Engineer: The starting design is an antibody Fv against a heme-binding protein from Nocardia, possibly just one domain of it.

Target: MVLTLDEAHAISARIRSRAAKLGARVTVAVVDEGGHVRVLDRMDGAPPLSARIAPAKAAGVALFHRDGGELQQLQKAWPALFDRIDRLSPAPIVVGAGSRLIRRDGVVLGAVAVSGGRPEQDDECAEFGLATSRSTPDAA

Starting design: VH: EVQLVESGGGLVQPGGSLRLSCAASGFTLSDYYIHWVRQAPGKGLEWVASIKKIFGLIYYADSVKGRFTISADTSKNTAYLQMNSLRAEDTAVYYCARNLSDSSPYAIGYWGQGTLVTVSS VL: DIQMTQSPSSLSASVGDRVTITCRASQSISGSVAWYQQKPGKAPKLLIYSTYNLQSGVPSRFSGSRSGTDFTLTISSLQPEDFATYYCQQTNWNGIVTFGQGTKVEIK

Here is the predicted structure of the unmutated complex.
Amino acid sequence: MVLTLDEAHAISARIRSRAAKLGARVTVAVVDEGGHVRVLDRMDGAPPLSARIAPAKAAGVALFHRDGGELQQLQKAWPALFDRIDRLSPAPIVVGAGSRLIRRDGVVLGAVAVSGGRPEQDDECAEFGLATSRSTPDAA
Amino acid sequence: EVQLVESGGGLVQPGGSLRLSCAASGFTLSDYYIHWVRQAPGKGLEWVASIKKIFGLIYYADSVKGRFTISADTSKNTAYLQMNSLRAEDTAVYYCARNLSDSSPYAIGYWGQGTLVTVSS
Amino acid sequence: DIQMTQSPSSLSASVGDRVTITCRASQSISGSVAWYQQKPGKAPKLLIYSTYNLQSGVPSRFSGSRSGTDFTLTISSLQPEDFATYYCQQTNWNGIVTFGQGTKVEIK
Repeated sequence: MVLTLDEAHAISARIRSRAAKLGARVTVAVVDEGGHVRVLDRMDGAPPLSARIAPAKAAGVALFHRDGGELQQLQKAWPALFDRIDRLSPAPIVVGAGSRLIRRDGVVLGAVAVSGGRPEQDDECAEFGLATSRSTPDAA
Repeated sequence: EVQLVESGGGLVQPGGSLRLSCAASGFTLSDYYIHWVRQAPGKGLEWVASIKKIFGLIYYADSVKGRFTISADTSKNTAYLQMNSLRAEDTAVYYCARNLSDSSPYAIGYWGQGTLVTVSS
Repeated sequence: DIQMTQSPSSLSASVGDRVTITCRASQSISGSVAWYQQKPGKAPKLLIYSTYNLQSGVPSRFSGSRSGTDFTLTISSLQPEDFATYYCQQTNWNGIVTFGQGTKVEIK
């Protein structure tokens, strides 16, 4: 079971739609289970650094199998570990809000991350991007 | 298969102490968030404390901070809630609970049956 | 601290009705909301996790949604087994867990 490119694009599109509704300009990164980029979409007006931060947040989530919020708690508890682990990763790791695992039927397929808004906005966008077809998205 | 069984509830005087136990089976307790959640008679749910032993993460509600201590014994696969300086408002059914999964660590997927603590003269 | 305010505190409905329960966070949160059903004398049961996701074994008539700090549980067509009390729950990423006050759904 793998994350397809079409699925990654669909996640990014939902995220960018929610970001626009919130008035945020963001970068979306979708990575596979190894933390390698499948999609990197920077909205017009998103801060340039967000294009580097989003994939780094997604890689951390994918490689640790933990959402960004839990990674923040682990980093507080074990800061020296995170200093060392970052260098061992195939890509840079950033810990922060707005990053979440992509799962299907209990299997981790990768991760998504959002950067460029406030932490709460980034996280709301990531959460919305992963909503299932059975969930009711917000009405426009 | 996942089971949580609370014990140690009972009648205690104000200012007294009580230790609750949560025996886990079907999973390794130290690998998961274990929560204590209480419900006073006729009232809603109130979170009390959480532990994820393997990472050394412990959290308390402000209402119990300094009075209650959550702990876990990995050799017995059991979590504990030591309750000191008990007050009448601590009267409740106390549930032990576990998070749903590693990828959904903050949703509570499994609950015990509860144990009643009554604090009165 | 984040407070979760549920509304309504109770409601009466008939089988087949669409029921909507709302939780409002007191401020913007970095986290998600779970929804629980509780029947008298029983422990709560998880319905929705991560704001939108239906827990395994929960009927598809249950759904979750969000708009900013407002989180909603919807039952599209109420069934006899759905008369219960419902709670929302959030975790801010500092590890603090907060429940809403509860919404009792009663038969009309």

How does it sit?

Analyst: Every structure and outcome here is computed, with no lab measurement behind it. Numbering runs sequentially along each chain. HC and LC mark the binder's heavy and light chains, and unmarked residues are the target's.

HC K52 and HC D102 form salt bridges with E70 and R66 respectively, while HC F55 rests against R66, L74 and W78. LC W93 covers G68, G69, A97 and D123. LC Y52 lies along a helix at E127 and F128, and LC R66, in the framework, pairs with E124 and E127.

Engineer: Say whether LC S30K+Y49L hurts or helps binding.

Analyst: It is predicted to help, and becomes the current lead. In CDR-L1, LC S30 only grazes the target, whereas LC K30 packs against A97, P119 and E120. Lysine's reach and charge plausibly suit this acidic area. Framework position LC 49 makes no steady contact either way, though this variant cannot separate the substitutions.

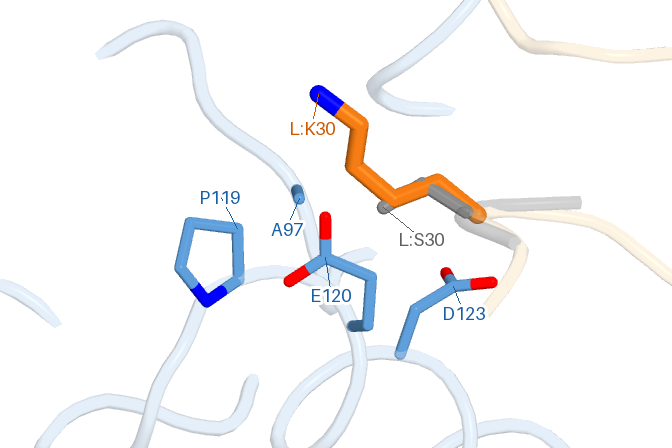
LC S30K beside A97, P119, E120 and D123, with the old side chain gray, the new one orange and target residues blue. Here and below, any dashes link polar atoms that lie close in one sampled model; the text goes by what most predictions agree on, which may be fewer bonds.

Engineer: Does HC Y33W sacrifice binding strength?

Analyst: No, predicted strength improves, and it joins the current lead. This CDR-H1 position keeps its hydrogen bond to E70, while its packing moves from E70 to Q73. HC F55 gains Q73 and A77, and HC L57 gains K76. The larger ring may seat the heavy chain better along that helix.

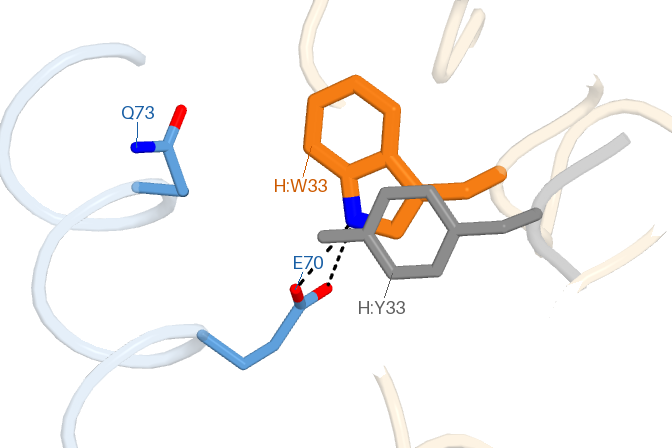
HC Y33W with E70 and Q73.

Engineer: Rate the reversion LC K30S: helps, hurts, or neutral?

Analyst: It hurts badly in the prediction, so lysine stays. Serine keeps E120 but loses A97 and P119, and HC W33 and HC F55 come away from Q73. Tested alone here, the lysine appears to matter, perhaps steadying the whole interface.

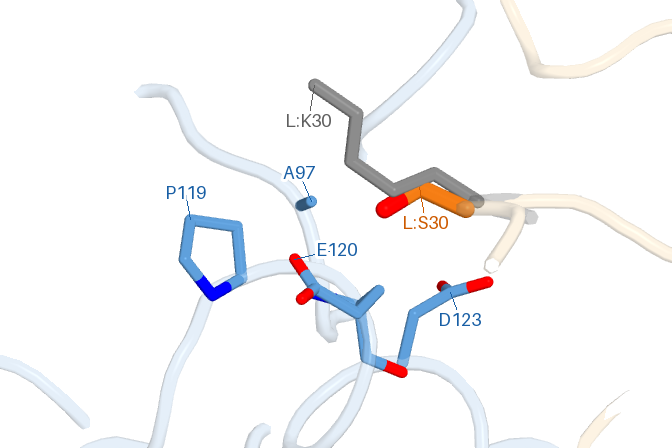
LC K30S with A97, P119, E120 and D123.

Engineer: Would HC S103K make the binder better?

Analyst: Probably not; predicted binding looks unchanged, and serine stays. Both residues at this CDR-H3 position pack against L101 and R103. Lysine adds V108 and hydrogen-bonds to R103 through the backbone, but HC P105 loses D67. The extra reach brings no evident benefit.

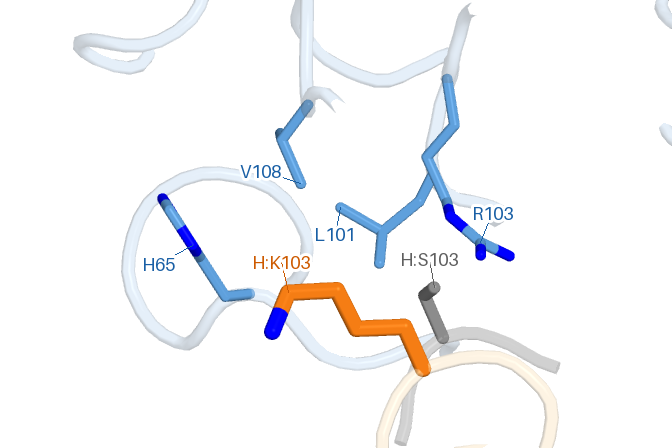
HC S103K with H65, L101, R103 and V108.

Engineer: Would HC W33Y+F55E tighten or loosen the grip?

Analyst: Loosen it greatly, as modelled, so the current lead stands. Neither new residue holds a steady contact, the pose shifts, and HC K52 loses its salt bridge to E70. In CDR-H2, HC F55 covers a patch including L74 and A77, which probably suits glutamate poorly. Undoing HC W33 may contribute too.

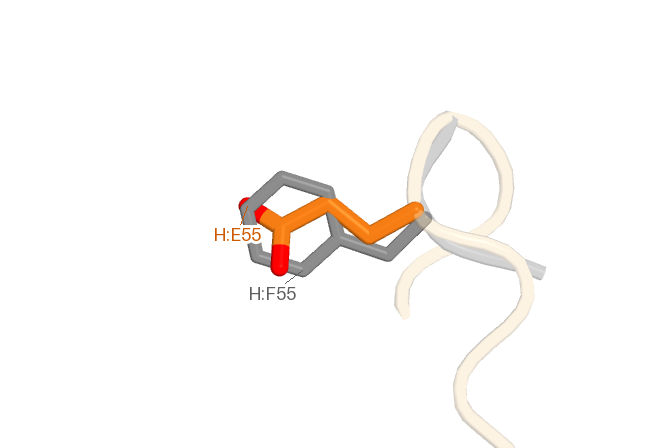
HC F55E, with the old binder overlaid on the new pose and no target residue near enough to draw.

Engineer: Is HC Y106Q + LC N94V a gain or a loss?

Analyst: Seemingly a large loss in predicted binding, and it is dropped. HC Y106 in CDR-H3 hydrogen-bonds to D67 and the G69 backbone; the shorter glutamine holds neither. In CDR-L3, LC V94 packs against Q73, which asparagine only brushes, but HC W33 and HC F55 lose that residue. Either substitution could be responsible.

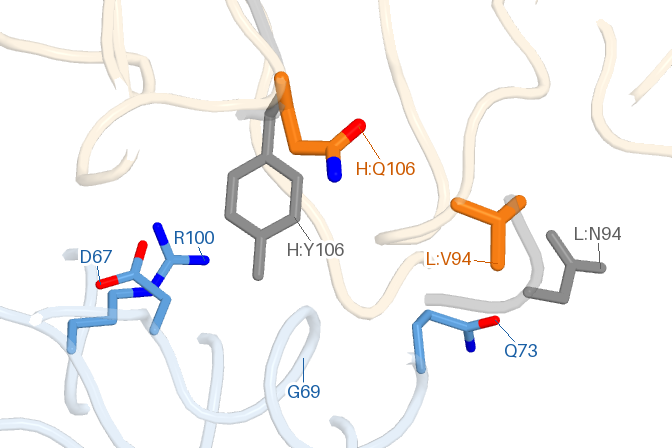
HC Y106Q + LC N94V with D67, G69, Q73 and R100.

Engineer: Say whether HC F55W + LC W93T hurts or helps.

Analyst: It is predicted to hurt severely, so neither is kept. HC W55 touches the same residues as phenylalanine. LC T93 in CDR-L3 retains the backbone hydrogen bond to Q73 but gives up tryptophan's cover of G68, G69, Q72, G96 and A97. Glycine-rich surfaces let a flat ring lie close, so that loss is the likelier cause, though it is not isolated.

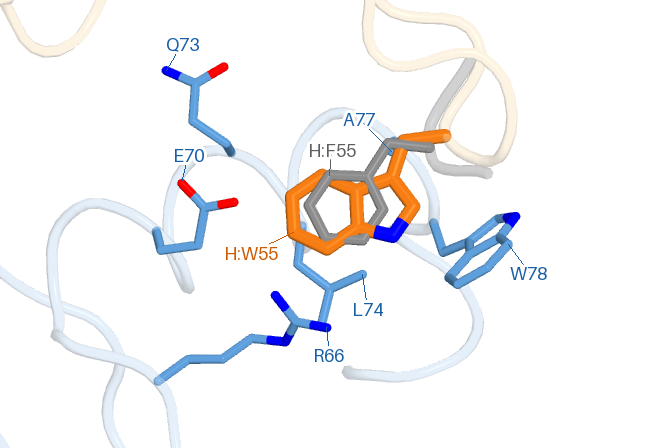
HC F55W with R66, E70, Q73, L74, A77 and W78.

Engineer: Does HC L57G + LC N53Q sacrifice binding strength?

Analyst: Yes, much predicted strength is sacrificed, and the current lead stays. Glycine removes the CDR-H2 leucine's packing against Q73, K76 and A77. In CDR-L2, LC N53 hydrogen-bonds to the side chain and backbone of T132, while glutamine, perhaps too long, makes no steady contact. Both sites lose their hold, so the blame cannot be divided.

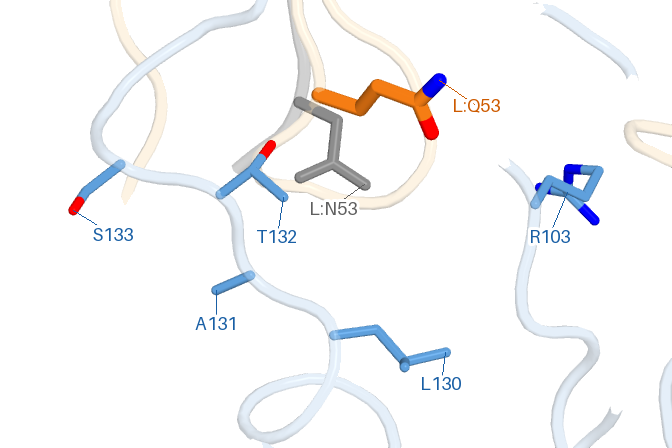
LC N53Q with R103, L130, A131, T132 and S133.

Engineer: Rate HC S104H + LC I29Y.

Analyst: It hurts heavily in the prediction and is set aside. Position HC 104 in CDR-H3 has no steady contact before or after, and LC 29 in CDR-L1 only skims E120 either way. HC W33 and HC F55 lose Q73, but the substituted residues' own contacts do not explain why.

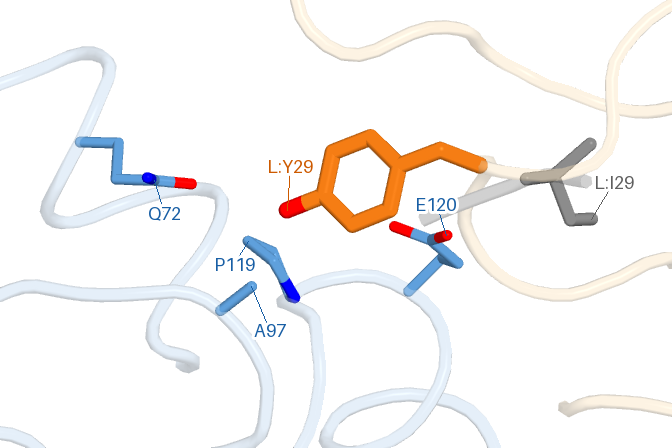
LC I29Y with Q72, A97, P119 and E120.

Engineer: Would HC L57F + LC K30S make the binder better?

Analyst: Probably not; predicted binding looks far worse, and both are discarded. The pose shifts. HC F57 keeps A77 but trades Q73 and K76 for L74, and LC S30 meets D123 instead of A97, P119 and E120. Removing this lysine is already very costly alone, so the phenylalanine's own effect remains unclear.

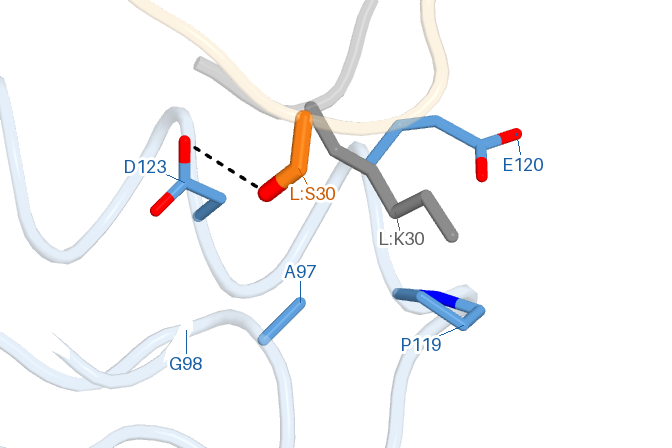
LC K30S with A97, G98, P119, E120 and D123.

Engineer: Would HC P105F tighten or loosen the grip?

Analyst: Tighten it, by the prediction, making this the current lead. The CDR-H3 proline packs against D67 and E70, whereas phenylalanine lies across G69, E70 and Q73. HC D102 gains a backbone hydrogen bond to R66, and HC S103 pairs backbone to backbone with D67. The ring adds surface, and removing proline may free the loop to settle closer.

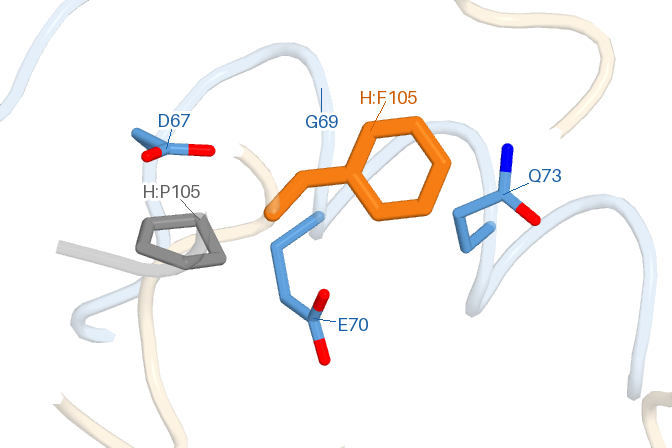
HC P105F with D67, G69, E70 and Q73.

Engineer: Is LC S32E a gain or a loss?

Analyst: Seemingly a loss in modelled binding, so serine remains. It sits in CDR-L1, lightly touching R100 and E127. Glutamate forms no salt bridge with R100, nor any steady contact. Repulsion from E127 is a possible reason.

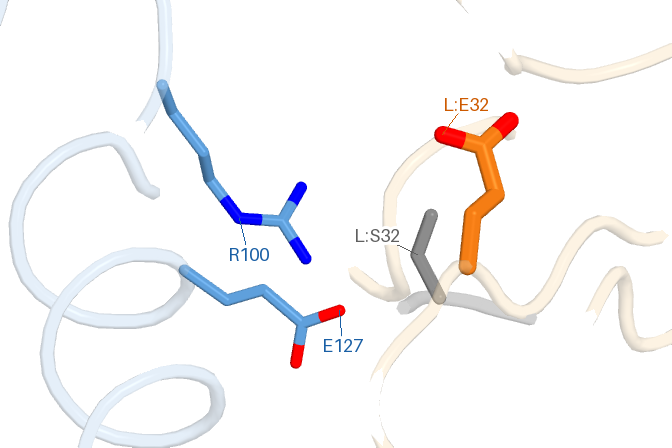
LC S32E with R100 and E127.

Engineer: Say whether LC Y52I hurts or helps.

Analyst: It is predicted to hurt, and tyrosine is retained. At this CDR-L2 position, isoleucine still meets F128 and A131 but loses the packing against E127 and the hydrogen bond to R18. The site seems to reward both the ring and its hydroxyl.

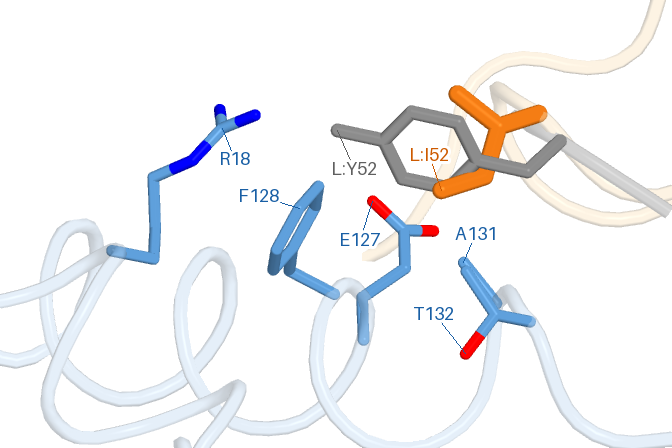
LC Y52I with R18, E127, F128, A131 and T132.

Engineer: Does LC L54H sacrifice binding strength?

Analyst: No, predicted strength is about preserved, and the current lead is unchanged. The CDR-L2 leucine just brushes R134, and histidine adds only glancing contact with S135 and T136. The position is probably too peripheral to matter much.

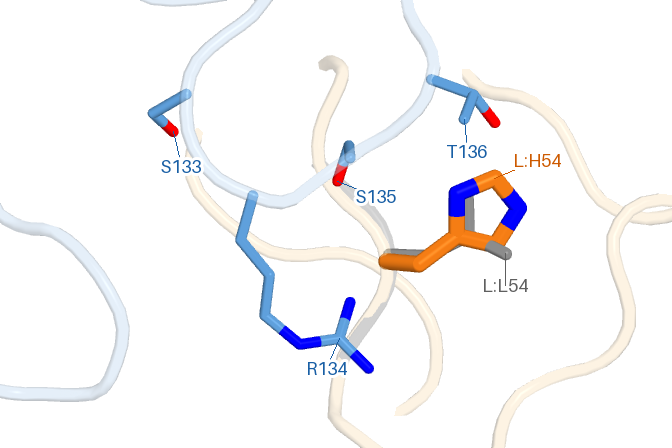
LC L54H with S133, R134, S135 and T136.

Engineer: Which design is best overall?

Analyst: The one carrying HC Y33W+P105F and LC S30K+Y49L. It is predicted to bind far better than the start, with a confidently modelled interface.

Final design: VH: EVQLVESGGGLVQPGGSLRLSCAASGFTLSDYWIHWVRQAPGKGLEWVASIKKIFGLIYYADSVKGRFTISADTSKNTAYLQMNSLRAEDTAVYYCARNLSDSSFYAIGYWGQGTLVTVSS VL: DIQMTQSPSSLSASVGDRVTITCRASQSIKGSVAWYQQKPGKAPKLLILSTYNLQSGVPSRFSGSRSGTDFTLTISSLQPEDFATYYCQQTNWNGIVTFGQGTKVEIK

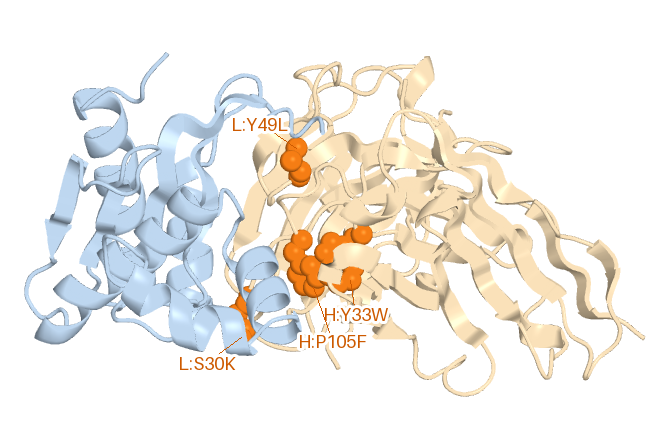
The whole final complex, with the target pale blue, the binder pale orange and side chains differing from the start as orange spheres.

Engineer: What does this target want from a binder?

Analyst: The predictions favor aromatic rings along the helix from G68 to A77, with HC W33 and HC F105 each improving the design alone. They also favor the long, positive LC K30 near P119 and E120, and LC Y52 bridging R18 and the E127 helix.

Evidence from paired substitutions is weaker, but supports keeping hydrophobic bulk at HC F55, HC L57 and LC W93, and hydrogen bonds from HC Y106 and LC N53. The salt bridges of HC K52 and LC R66 appear in both the starting and final designs but are untested.

The predictions argue against serine at LC 30, glutamate at LC 32, isoleucine at LC 52 and, less certainly, glutamate at HC 55. Lysine at HC 103 and histidine at LC 54 offer no computed gain.